Reading a minibinder's interface with a penicillinase repressor

The target is a penicillinase repressor from Balneolaceae. The site is mostly helical, with aromatic and aliphatic side chains bordered by charged ones. The binder is a 68-residue minibinder that meets it with two helices.

Target sequence: MKLSKSEEQLMQYIWKRKKAFMNELLEMYPEPKPANTTVATLLKRMKDKGYIDYEQMGRSRRYYPTVKKSDYFSRHLKGLIRKYFDDSPSTFASFFTRETDLTEDQLKELQDIVEQELERRKK

Starting binder: DEEDDELRRRIKRMLFALKRIARRLRRRGGDEDEELAEKFEPFLRELAELYKTMFGDDDEEVNRLLQQ

Folding the sequences together gives this model.
């Protein structure tokens, strides 16, 4: 399931901190800061979606990501290729054969970047 | 860290390569070029938004990609 825009903002903070209590995450918001209950609701939704978890440390929870940035990218890149290029890296690559003025190096670079990220995902 | 920095640079290179392709398609203006541009431009736009989600919105080069 996708993150909402509010959840994406909080996810950025969690990736930056790697591990954080709620008060530390609240400090990262610009003024005016959201209510504690708003952030708690977002954290619950993000955990239910499988993006974060926490370890209980006494009365406090320390949140951490369960999805790496690279995995987040690969998942979404695959979705974008499916949306615009019919779920096919070969359809994506066929764009390059229609560009007679692009250098071979430019075409190869783009193709390698896409294939390399999609292969990381499949491991 | 280094892994994050390498990922960021790789995605950024992809964004600019896609922009070059889209710009060239617009200059030629043929029917097939317009069909490709209809796929490349929204793909590029969404990929730039993904970059901002992952790395923040303070990269002015990436922010400018979508305004041209």
């Amino acid at each position: 399931m996708k993150l909402s825009k509010s959840e994406e903002q909080l996810m950025q903070y969690i990736w930056k901190r790697k591990k954080a209590f709620m008060n530390e995450l609240l400090e990262m918001y610009p003024e005016p800061k959201p209510a504690n209950t708003t952030v708690a609701t977002l954290l619950k939704r993000m955990k239910d979606k499988g993006y974060i978890d926490y370890e209980q440390m006494g009365r406090s929870r320390r949140y951490y990501p369960t999805v790496k940035k690279s995995d987040y990218f690969s998942r979404h890149l695959k979705g974008l290729i499916r949306k615009y290029f019919d779920d096919s890296p070969s359809t994506f690559a066929s764009f390059f054969t229609r560009e007679t003025d692009l250098t071979e190096d430019q075409l190869k670079e783009l193709q390698d970047i896409v294939e390399q990220e999609l292969e990381r995902r499949k491991k | 860290d280094e892994e994050d920095d390498e990922l960021r640079r790789r995605i950024k290179r992809m964004l600019f390569a896609l922009k070059r392709i889209a710009r060239r398609l617009r200059r030629r203006g043929g029917d097939e070029d317009e069909e490709l541009a209809e796929k490349f431009e929204p793909f590029l736009r969404e990929l730039a938004e993904l970059y901002k989600t992952m790395f923040g919105d303070d990269d002015e080069e990436v922010n400018r990609l979508l305004q041209q």

All structures and outcomes here are computed, and none is measured by experiment. Each round mutates the baseline, the best binder so far, which is initially the starting sequence.

Round 1. Binder Asp1 grazes target Lys18, Asp4 pairs with target Lys69, Lys39 touches target Phe85, and Met54 meets target Lys69, Tyr72 and Phe73. Is the Asp1Tyr, Asp4Ser, Lys39Arg, Met54Phe variant predicted to bind more strongly or weakly than the baseline?

Result: Far more weakly, with no reliable placement. Removing acids near target lysines may hurt, but no single mutation can be blamed.

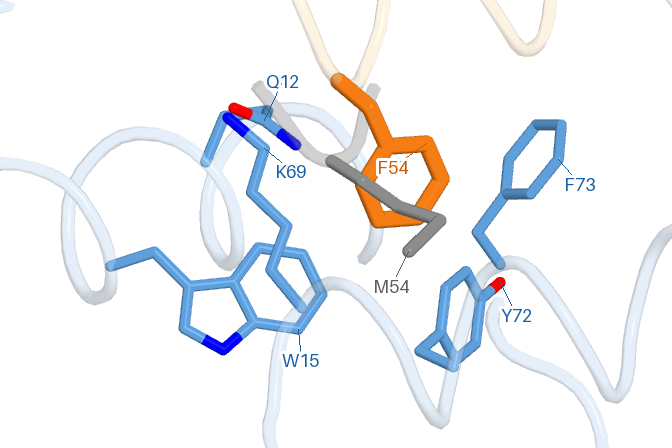
Met54Phe near target Trp15, Lys69, Tyr72 and Phe73, with the old side chain gray, the new one orange and target residues blue. These views use one predicted model apiece and draw its polar contacts as dashes; the description keeps to bonds found in a majority of the models.

Round 2. Binder Thr53, on helix 2, touches target Glu8 and Tyr72 and hydrogen-bonds to Glu8 and, through backbone, Gln12. Does Thr53Val compromise predicted recognition?

Result: No, recognition is about the same, and the baseline stays. Similarly shaped valine still touches both residues but forms neither bond, suggesting those bonds add little.

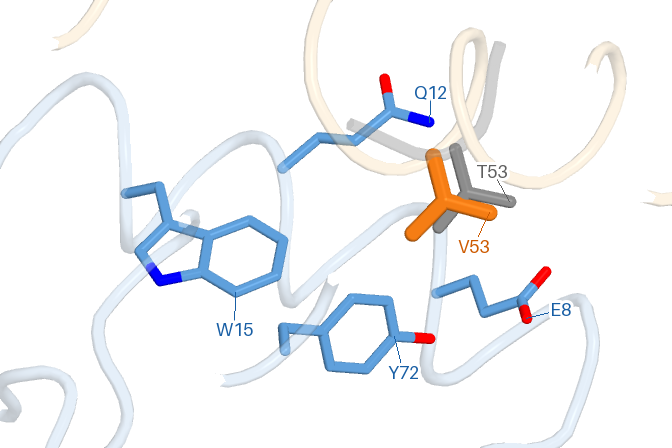
Thr53Val beside target Glu8, Gln12 and Tyr72.

Round 3. Binder Phe43, on helix 2, sits among target Leu80, Ile81, Tyr84, Phe85 and Phe92. Is the Phe43Leu variant predicted to bind more tightly?

Result: No, about as tightly, so it is not adopted. Leucine reaches the same residues, so this hydrophobic pocket apparently needs no ring.

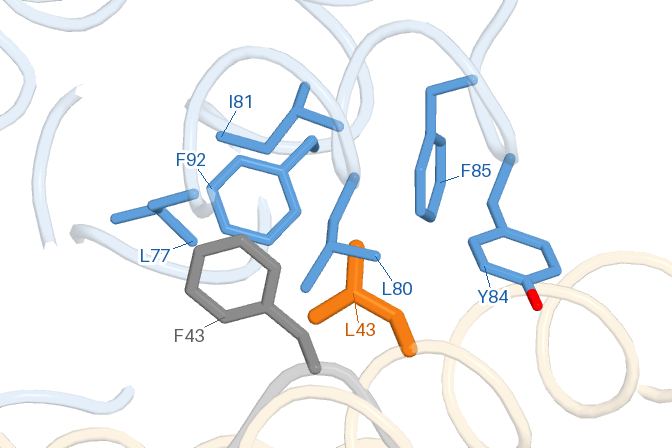
Phe43Leu among target Leu80, Ile81, Tyr84, Phe85 and Phe92.

Round 4. Binder Arg10, Ile21 and Lys39 touch target Ile113, Phe96 and Phe85 respectively, while Glu46 bonds to target Lys83 and Tyr84. How would Arg10Glu, Ile21Gln, Lys39Ile and Glu46Tyr change predicted engagement?

Result: They weaken it greatly, leaving no dependable model of the complex. Losing a salt bridge and making a hydrophobic contact polar may both contribute.

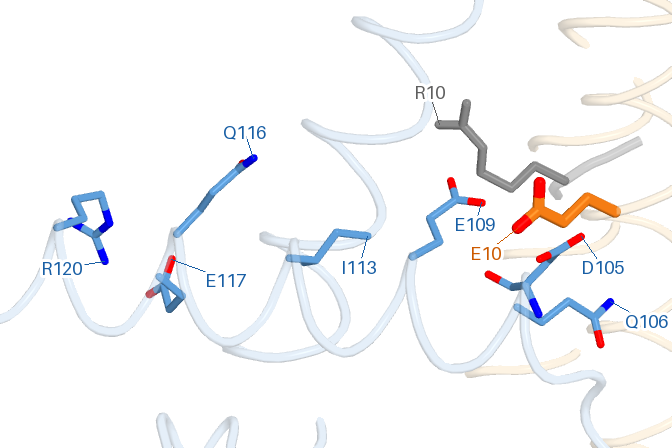
Arg10Glu near target Gln106, Glu109 and Ile113.

Round 5. Binder Arg13 pairs with target Glu109 and Glu46 with target Lys83; Phe43 fills its pocket and Met54 meets target Tyr72 and Phe73. Is predicted binding lost with Arg13Leu, Phe43Met, Glu46Trp and Met54Asp?

Result: Yes, it declines steeply, and the binder's position becomes uncertain. Removing salt bridges while putting an acid against aromatic rings is a plausible cause.

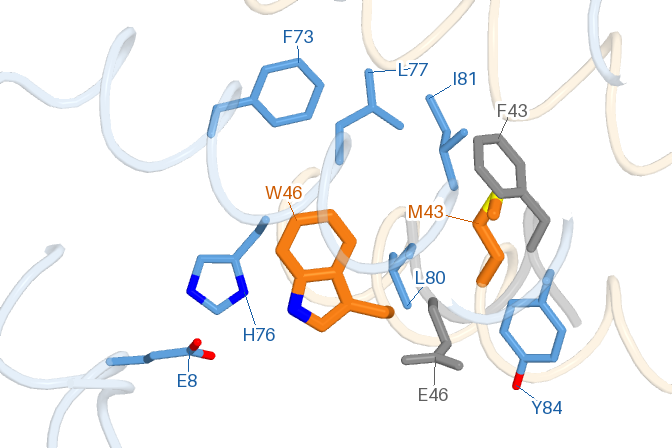
Phe43Met and Glu46Trp near target Leu80, Ile81 and Tyr84.

Round 6. Binder Arg10, on helix 1, rests against target Ile113. If the binder carried Arg10Tyr, would predicted binding get stronger?

Result: Yes, it would, and this becomes the baseline. Tyrosine contacts target Phe73, Leu102, Gln106 and Glu109 and hydrogen-bonds to the backbone of Leu110. A ring tipped with a hydroxyl probably suits this partly polar surface. Neighbors adjust too, with binder Ala17 reaching target Phe96 and Glu99.

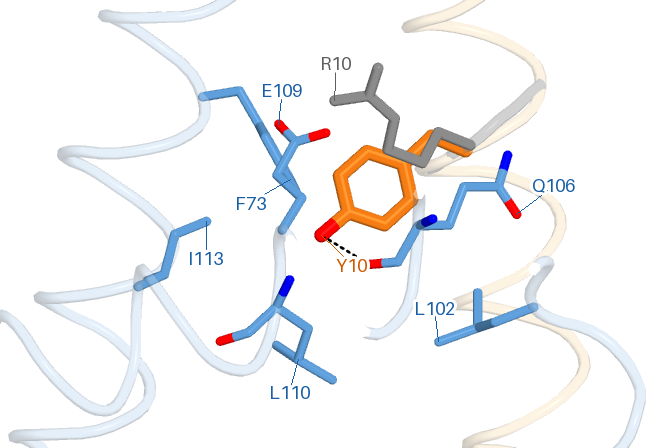
Arg10Tyr, with the designs superimposed, near target Phe73, Leu102, Gln106, Glu109 and Leu110.

Round 7. Binder Arg13 now touches target Asp101, Leu18 touches target Phe96, Glu46 bonds to target Lys83 and Tyr84, and Leu50 meets target Tyr72, Phe73 and His76. Is the Arg13Val, Leu18Phe, Glu46Pro, Leu50Gly variant a stronger or weaker predicted binder?

Result: Much weaker, with no trustworthy arrangement. Proline and glycine both tend to destabilize helices, so helix 2 may suffer along with its contacts.

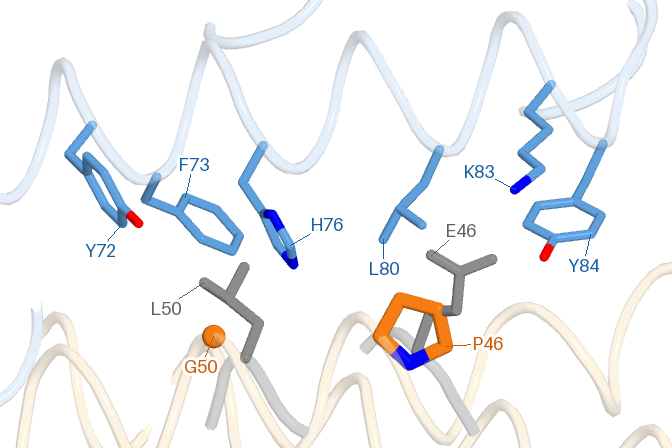
Glu46Pro and Leu50Gly near target Tyr72, Phe73, His76, Lys83 and Tyr84.

Round 8. Binder Ile11, on helix 1, leans on target Phe73. Does Ile11Val compromise predicted recognition?

Result: No, recognition is essentially unaffected, and the baseline stays. Valine still reaches the ring, so isoleucine's extra carbon seems dispensable.

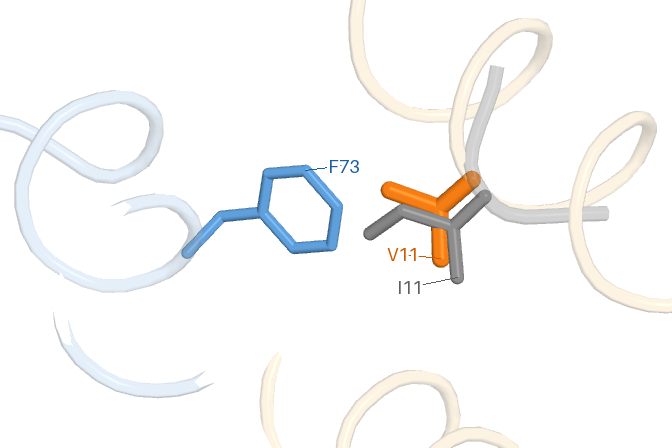
Ile11Val beside target Phe73.

Round 9. Binder Glu46, on helix 2, lies against target Leu80 and Tyr84, forming a salt bridge with Lys83 and a hydrogen bond with Tyr84. Is the Glu46Ala variant predicted to bind more tightly?

Result: No, less tightly. Alanine keeps only the Leu80 contact. Since alanine suits helices, the missing carboxylate bonds are the likelier cause, consistent with the earlier variants that lacked this glutamate.

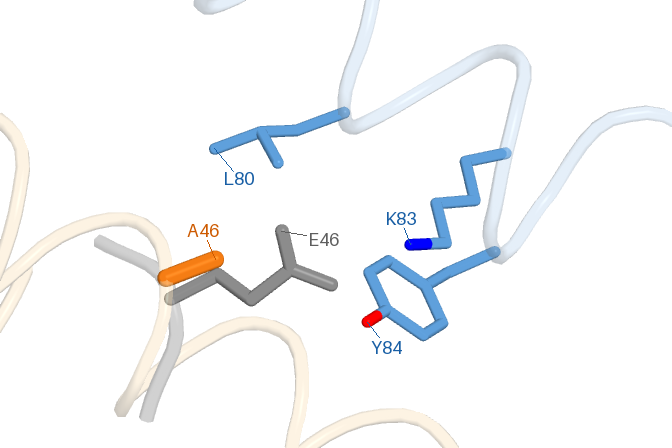
Glu46Ala beside target Leu80, Lys83 and Tyr84.

Round 10. Binder Glu6 has no lasting target contact, Phe43 fills its pocket, Thr53 meets target Glu8 and Gln12, and Met54 meets target Lys69, Tyr72 and Phe73. How would Glu6Arg, Phe43Leu, Thr53Val and Met54Phe change predicted engagement?

Result: They strengthen it, and all four enter the baseline. Binder Arg6 forms a salt bridge with target Glu109, and Phe54 adds target Trp15 to methionine's contacts. Leu43 gives up target Leu77 and Ile81, and Val53 loses the Gln12 bond. Those last two mutations were neutral alone, which points toward Arg6 or Phe54, but neither is isolated, and Phe54 also appeared in round 1.

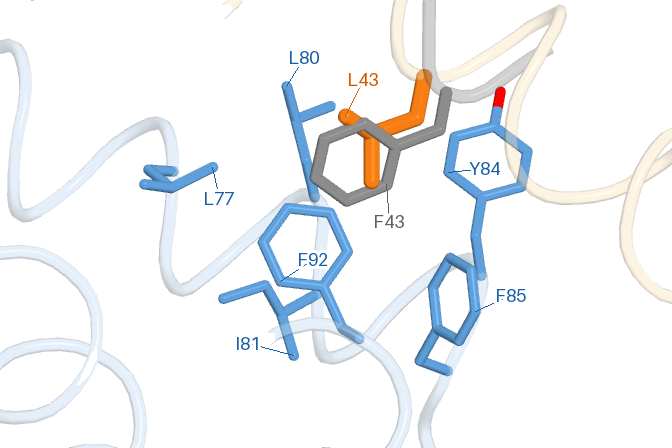
Phe43Leu among target Leu77, Leu80, Ile81, Tyr84, Phe85 and Phe92.

Round 11. Binder Arg9 skims target Gln106, Leu36 touches target Phe95, Lys39 pairs with target Asp87, and Phe40 sits among target Phe85, Phe92 and Phe95. Is predicted binding lost with Arg9Leu, Leu36Phe, Lys39Arg and Phe40Gln?

Result: Yes, it falls sharply. Binder Phe36 still meets target Phe95, but Leu9 has no steady partner, Arg39 only brushes target Tyr84, and Gln40 only brushes target Phe85. Losing the salt bridge and the aromatic packing together may explain it.

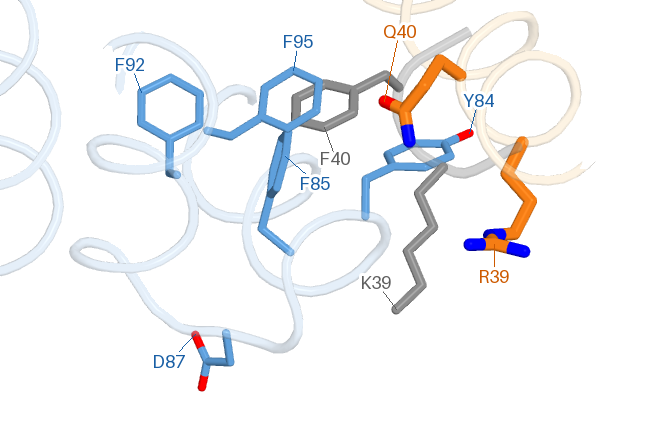
Phe40Gln and Lys39Arg near target Tyr84, Phe85, Asp87, Phe92 and Phe95.

Round 12. Binder Met14 touches target Phe73, Leu77 and Phe96, while Phe40, Leu43 and Leu50 cover the aromatic surface facing helix 2. If the binder carried Met14Asn, Phe40Val, Leu43Tyr and Leu50Trp, would predicted binding get stronger?

Result: No, it would weaken drastically, with no credible bound position. Shrinking some central side chains while enlarging others probably spoils the fit.

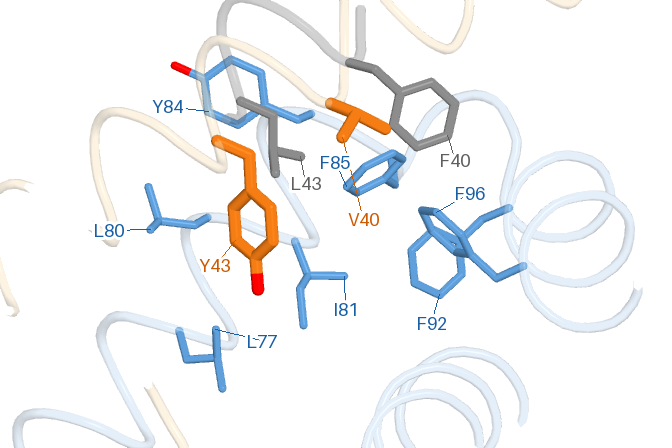
Leu43Tyr and Phe40Val near target Leu80, Tyr84, Phe85 and Phe92.

Round 13. Binder Ile21, on helix 1, contacts target Phe95, Phe96 and Glu99. Is the Ile21Met variant a stronger or weaker predicted binder?

Result: Far weaker. Methionine retains only Phe95, and binder Leu25 loses its own contact with that ring. Hydrophobicity alone seems insufficient here; isoleucine's compact, branched shape probably matters.

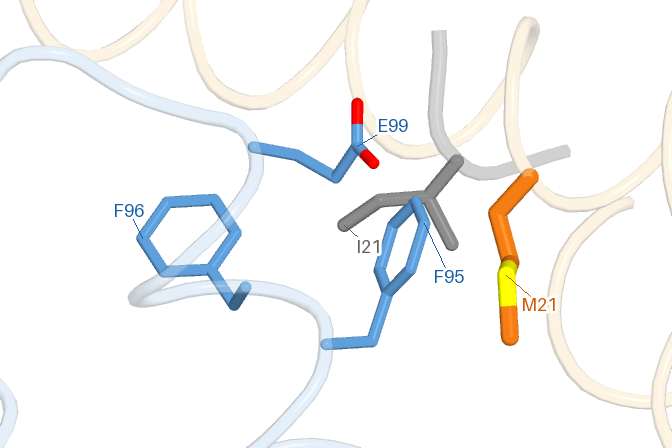
Ile21Met beside target Phe95, Phe96 and Glu99.

Round 14. Binder Arg9, on helix 1, makes only glancing contact with target Gln106. Does Arg9Glu compromise predicted recognition?

Result: No, recognition is about unchanged, and the baseline stays. Glutamate is just as marginal, which likely explains why reversing the charge matters so little.

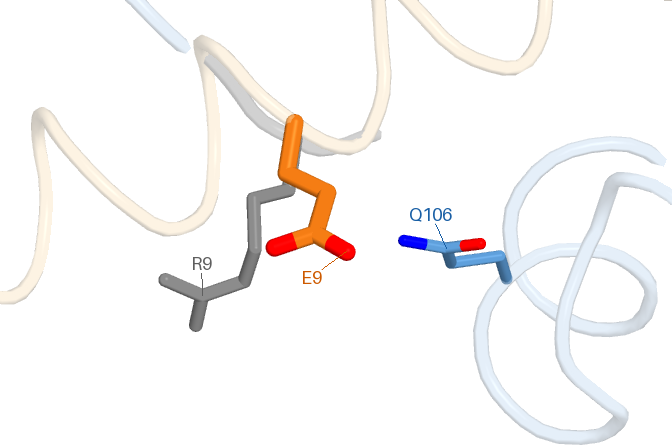
Arg9Glu beside target Gln106.

Round 15. Binder Ile21 again starts against target Phe95, Phe96 and Glu99. Is the Ile21Asp variant predicted to bind more tightly?

Result: No, far less tightly. Aspartate scarcely reaches Phe95, and binder Tyr10 loses its bond to target Leu110. A short acid presumably cannot reproduce isoleucine's fit against the rings, and target Glu99 may repel it.

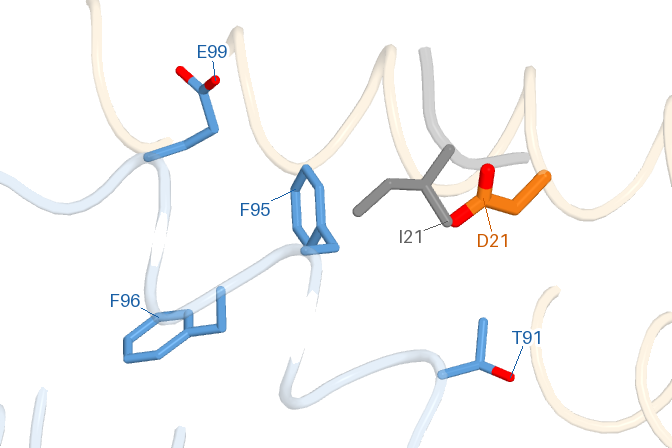
Ile21Asp near target Phe95, Phe96 and Glu99.

Round 16. Binder Phe54, on helix 2, nestles among target Trp15, Lys69, Tyr72 and Phe73. How would Phe54Arg change predicted engagement?

Result: It weakens engagement severely, and the complex cannot be modelled reliably. This aromatic patch seems to prefer an uncharged, hydrophobic partner, in keeping with the aspartate variant of round 5.

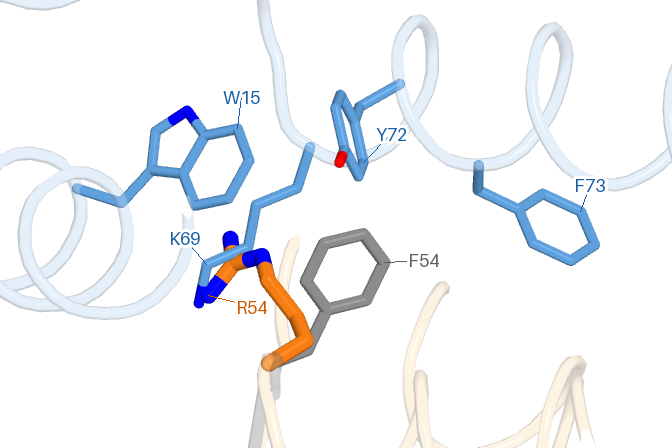
Phe54Arg, with the designs superimposed, near target Trp15, Lys69, Tyr72 and Phe73.

Round 17. Binder Phe40, on helix 2, lies among target Phe85, Phe92 and Phe95. Is predicted binding lost with Phe40Asn?

Result: Yes, it drops greatly. Asparagine holds no stable contact, and even the distant salt bridge from binder Arg6 to target Glu109 disappears. A large hydrophobic group here probably helps seat the whole binder, as the glutamine and valine variants also suggest.

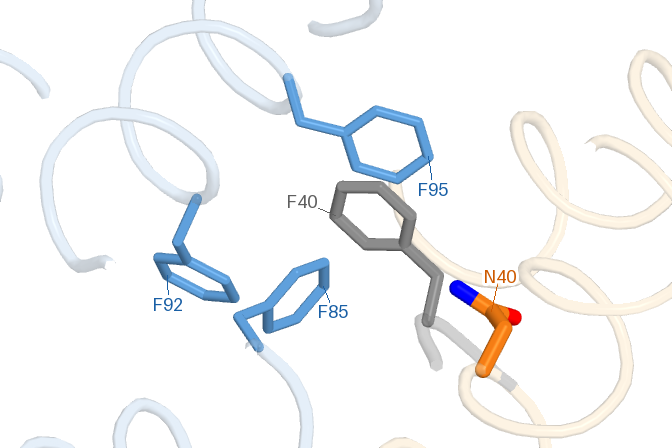
Phe40Asn near target Phe85, Phe92 and Phe95.

Round 18. Binder Lys39, on helix 2, lies along target Tyr84 and Phe85 and pairs with Asp87. If the binder carried Lys39Met, would predicted binding get stronger?

Result: No, it would become much weaker, with no convincing placement. Methionine offers a similar chain but cannot form the salt bridge. Arginine kept the charge yet missed Asp87 in round 11, among other mutations, so lysine's geometry may matter too.

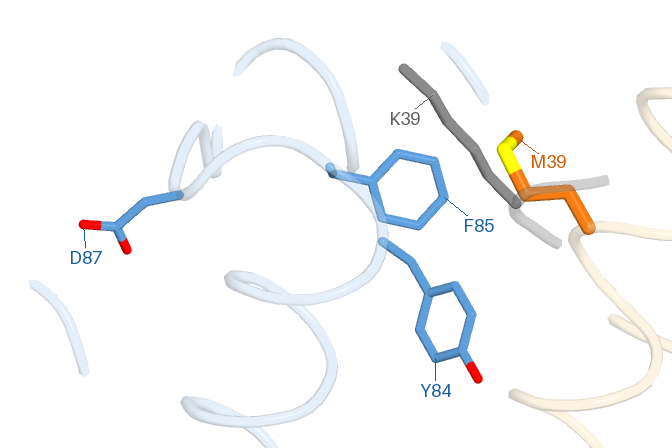
Lys39Met near target Tyr84, Phe85 and Asp87.

The best design overall comes from round 10 and carries Glu6Arg, Arg10Tyr, Phe43Leu, Thr53Val and Met54Phe. It is predicted to bind far better than the start, with a confidently modelled interface.

Final binder: DEEDDRLRRYIKRMLFALKRIARRLRRRGGDEDEELAEKFEPLLRELAELYKVFFGDDDEEVNRLLQQ

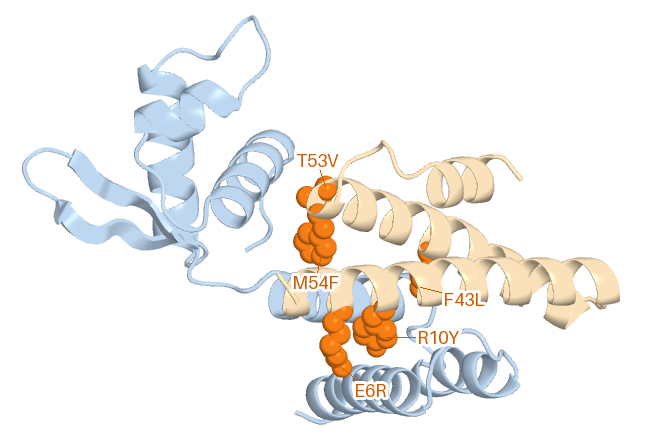
The final complex, with the target pale blue, the binder pale orange and side chains that differ from the start as orange spheres.

The predictions favor a binder that covers the target's aromatic surface with well-fitted side chains: isoleucine at binder position 21 against target Phe95 and Phe96, phenylalanine at 40 among target Phe85, Phe92 and Phe95, and a hydrophobic residue such as phenylalanine at 54 by target Trp15, Tyr72 and Phe73. Tyrosine at binder position 10 supplies both packing and a hydrogen bond to the target's backbone. Around this core, they favor binder Lys39 facing target Asp87 and binder Glu46 facing target Lys83 and Tyr84, with binder Arg6 a possible help at target Glu109.

There is latitude at binder positions 9 (arginine or glutamate), 11 (isoleucine or valine), 43 (phenylalanine or leucine) and 53 (threonine or valine). The predictions disfavor polar or charged replacements at 21, 40 and 54, methionine at 21, and removing the charges at 39 and 46.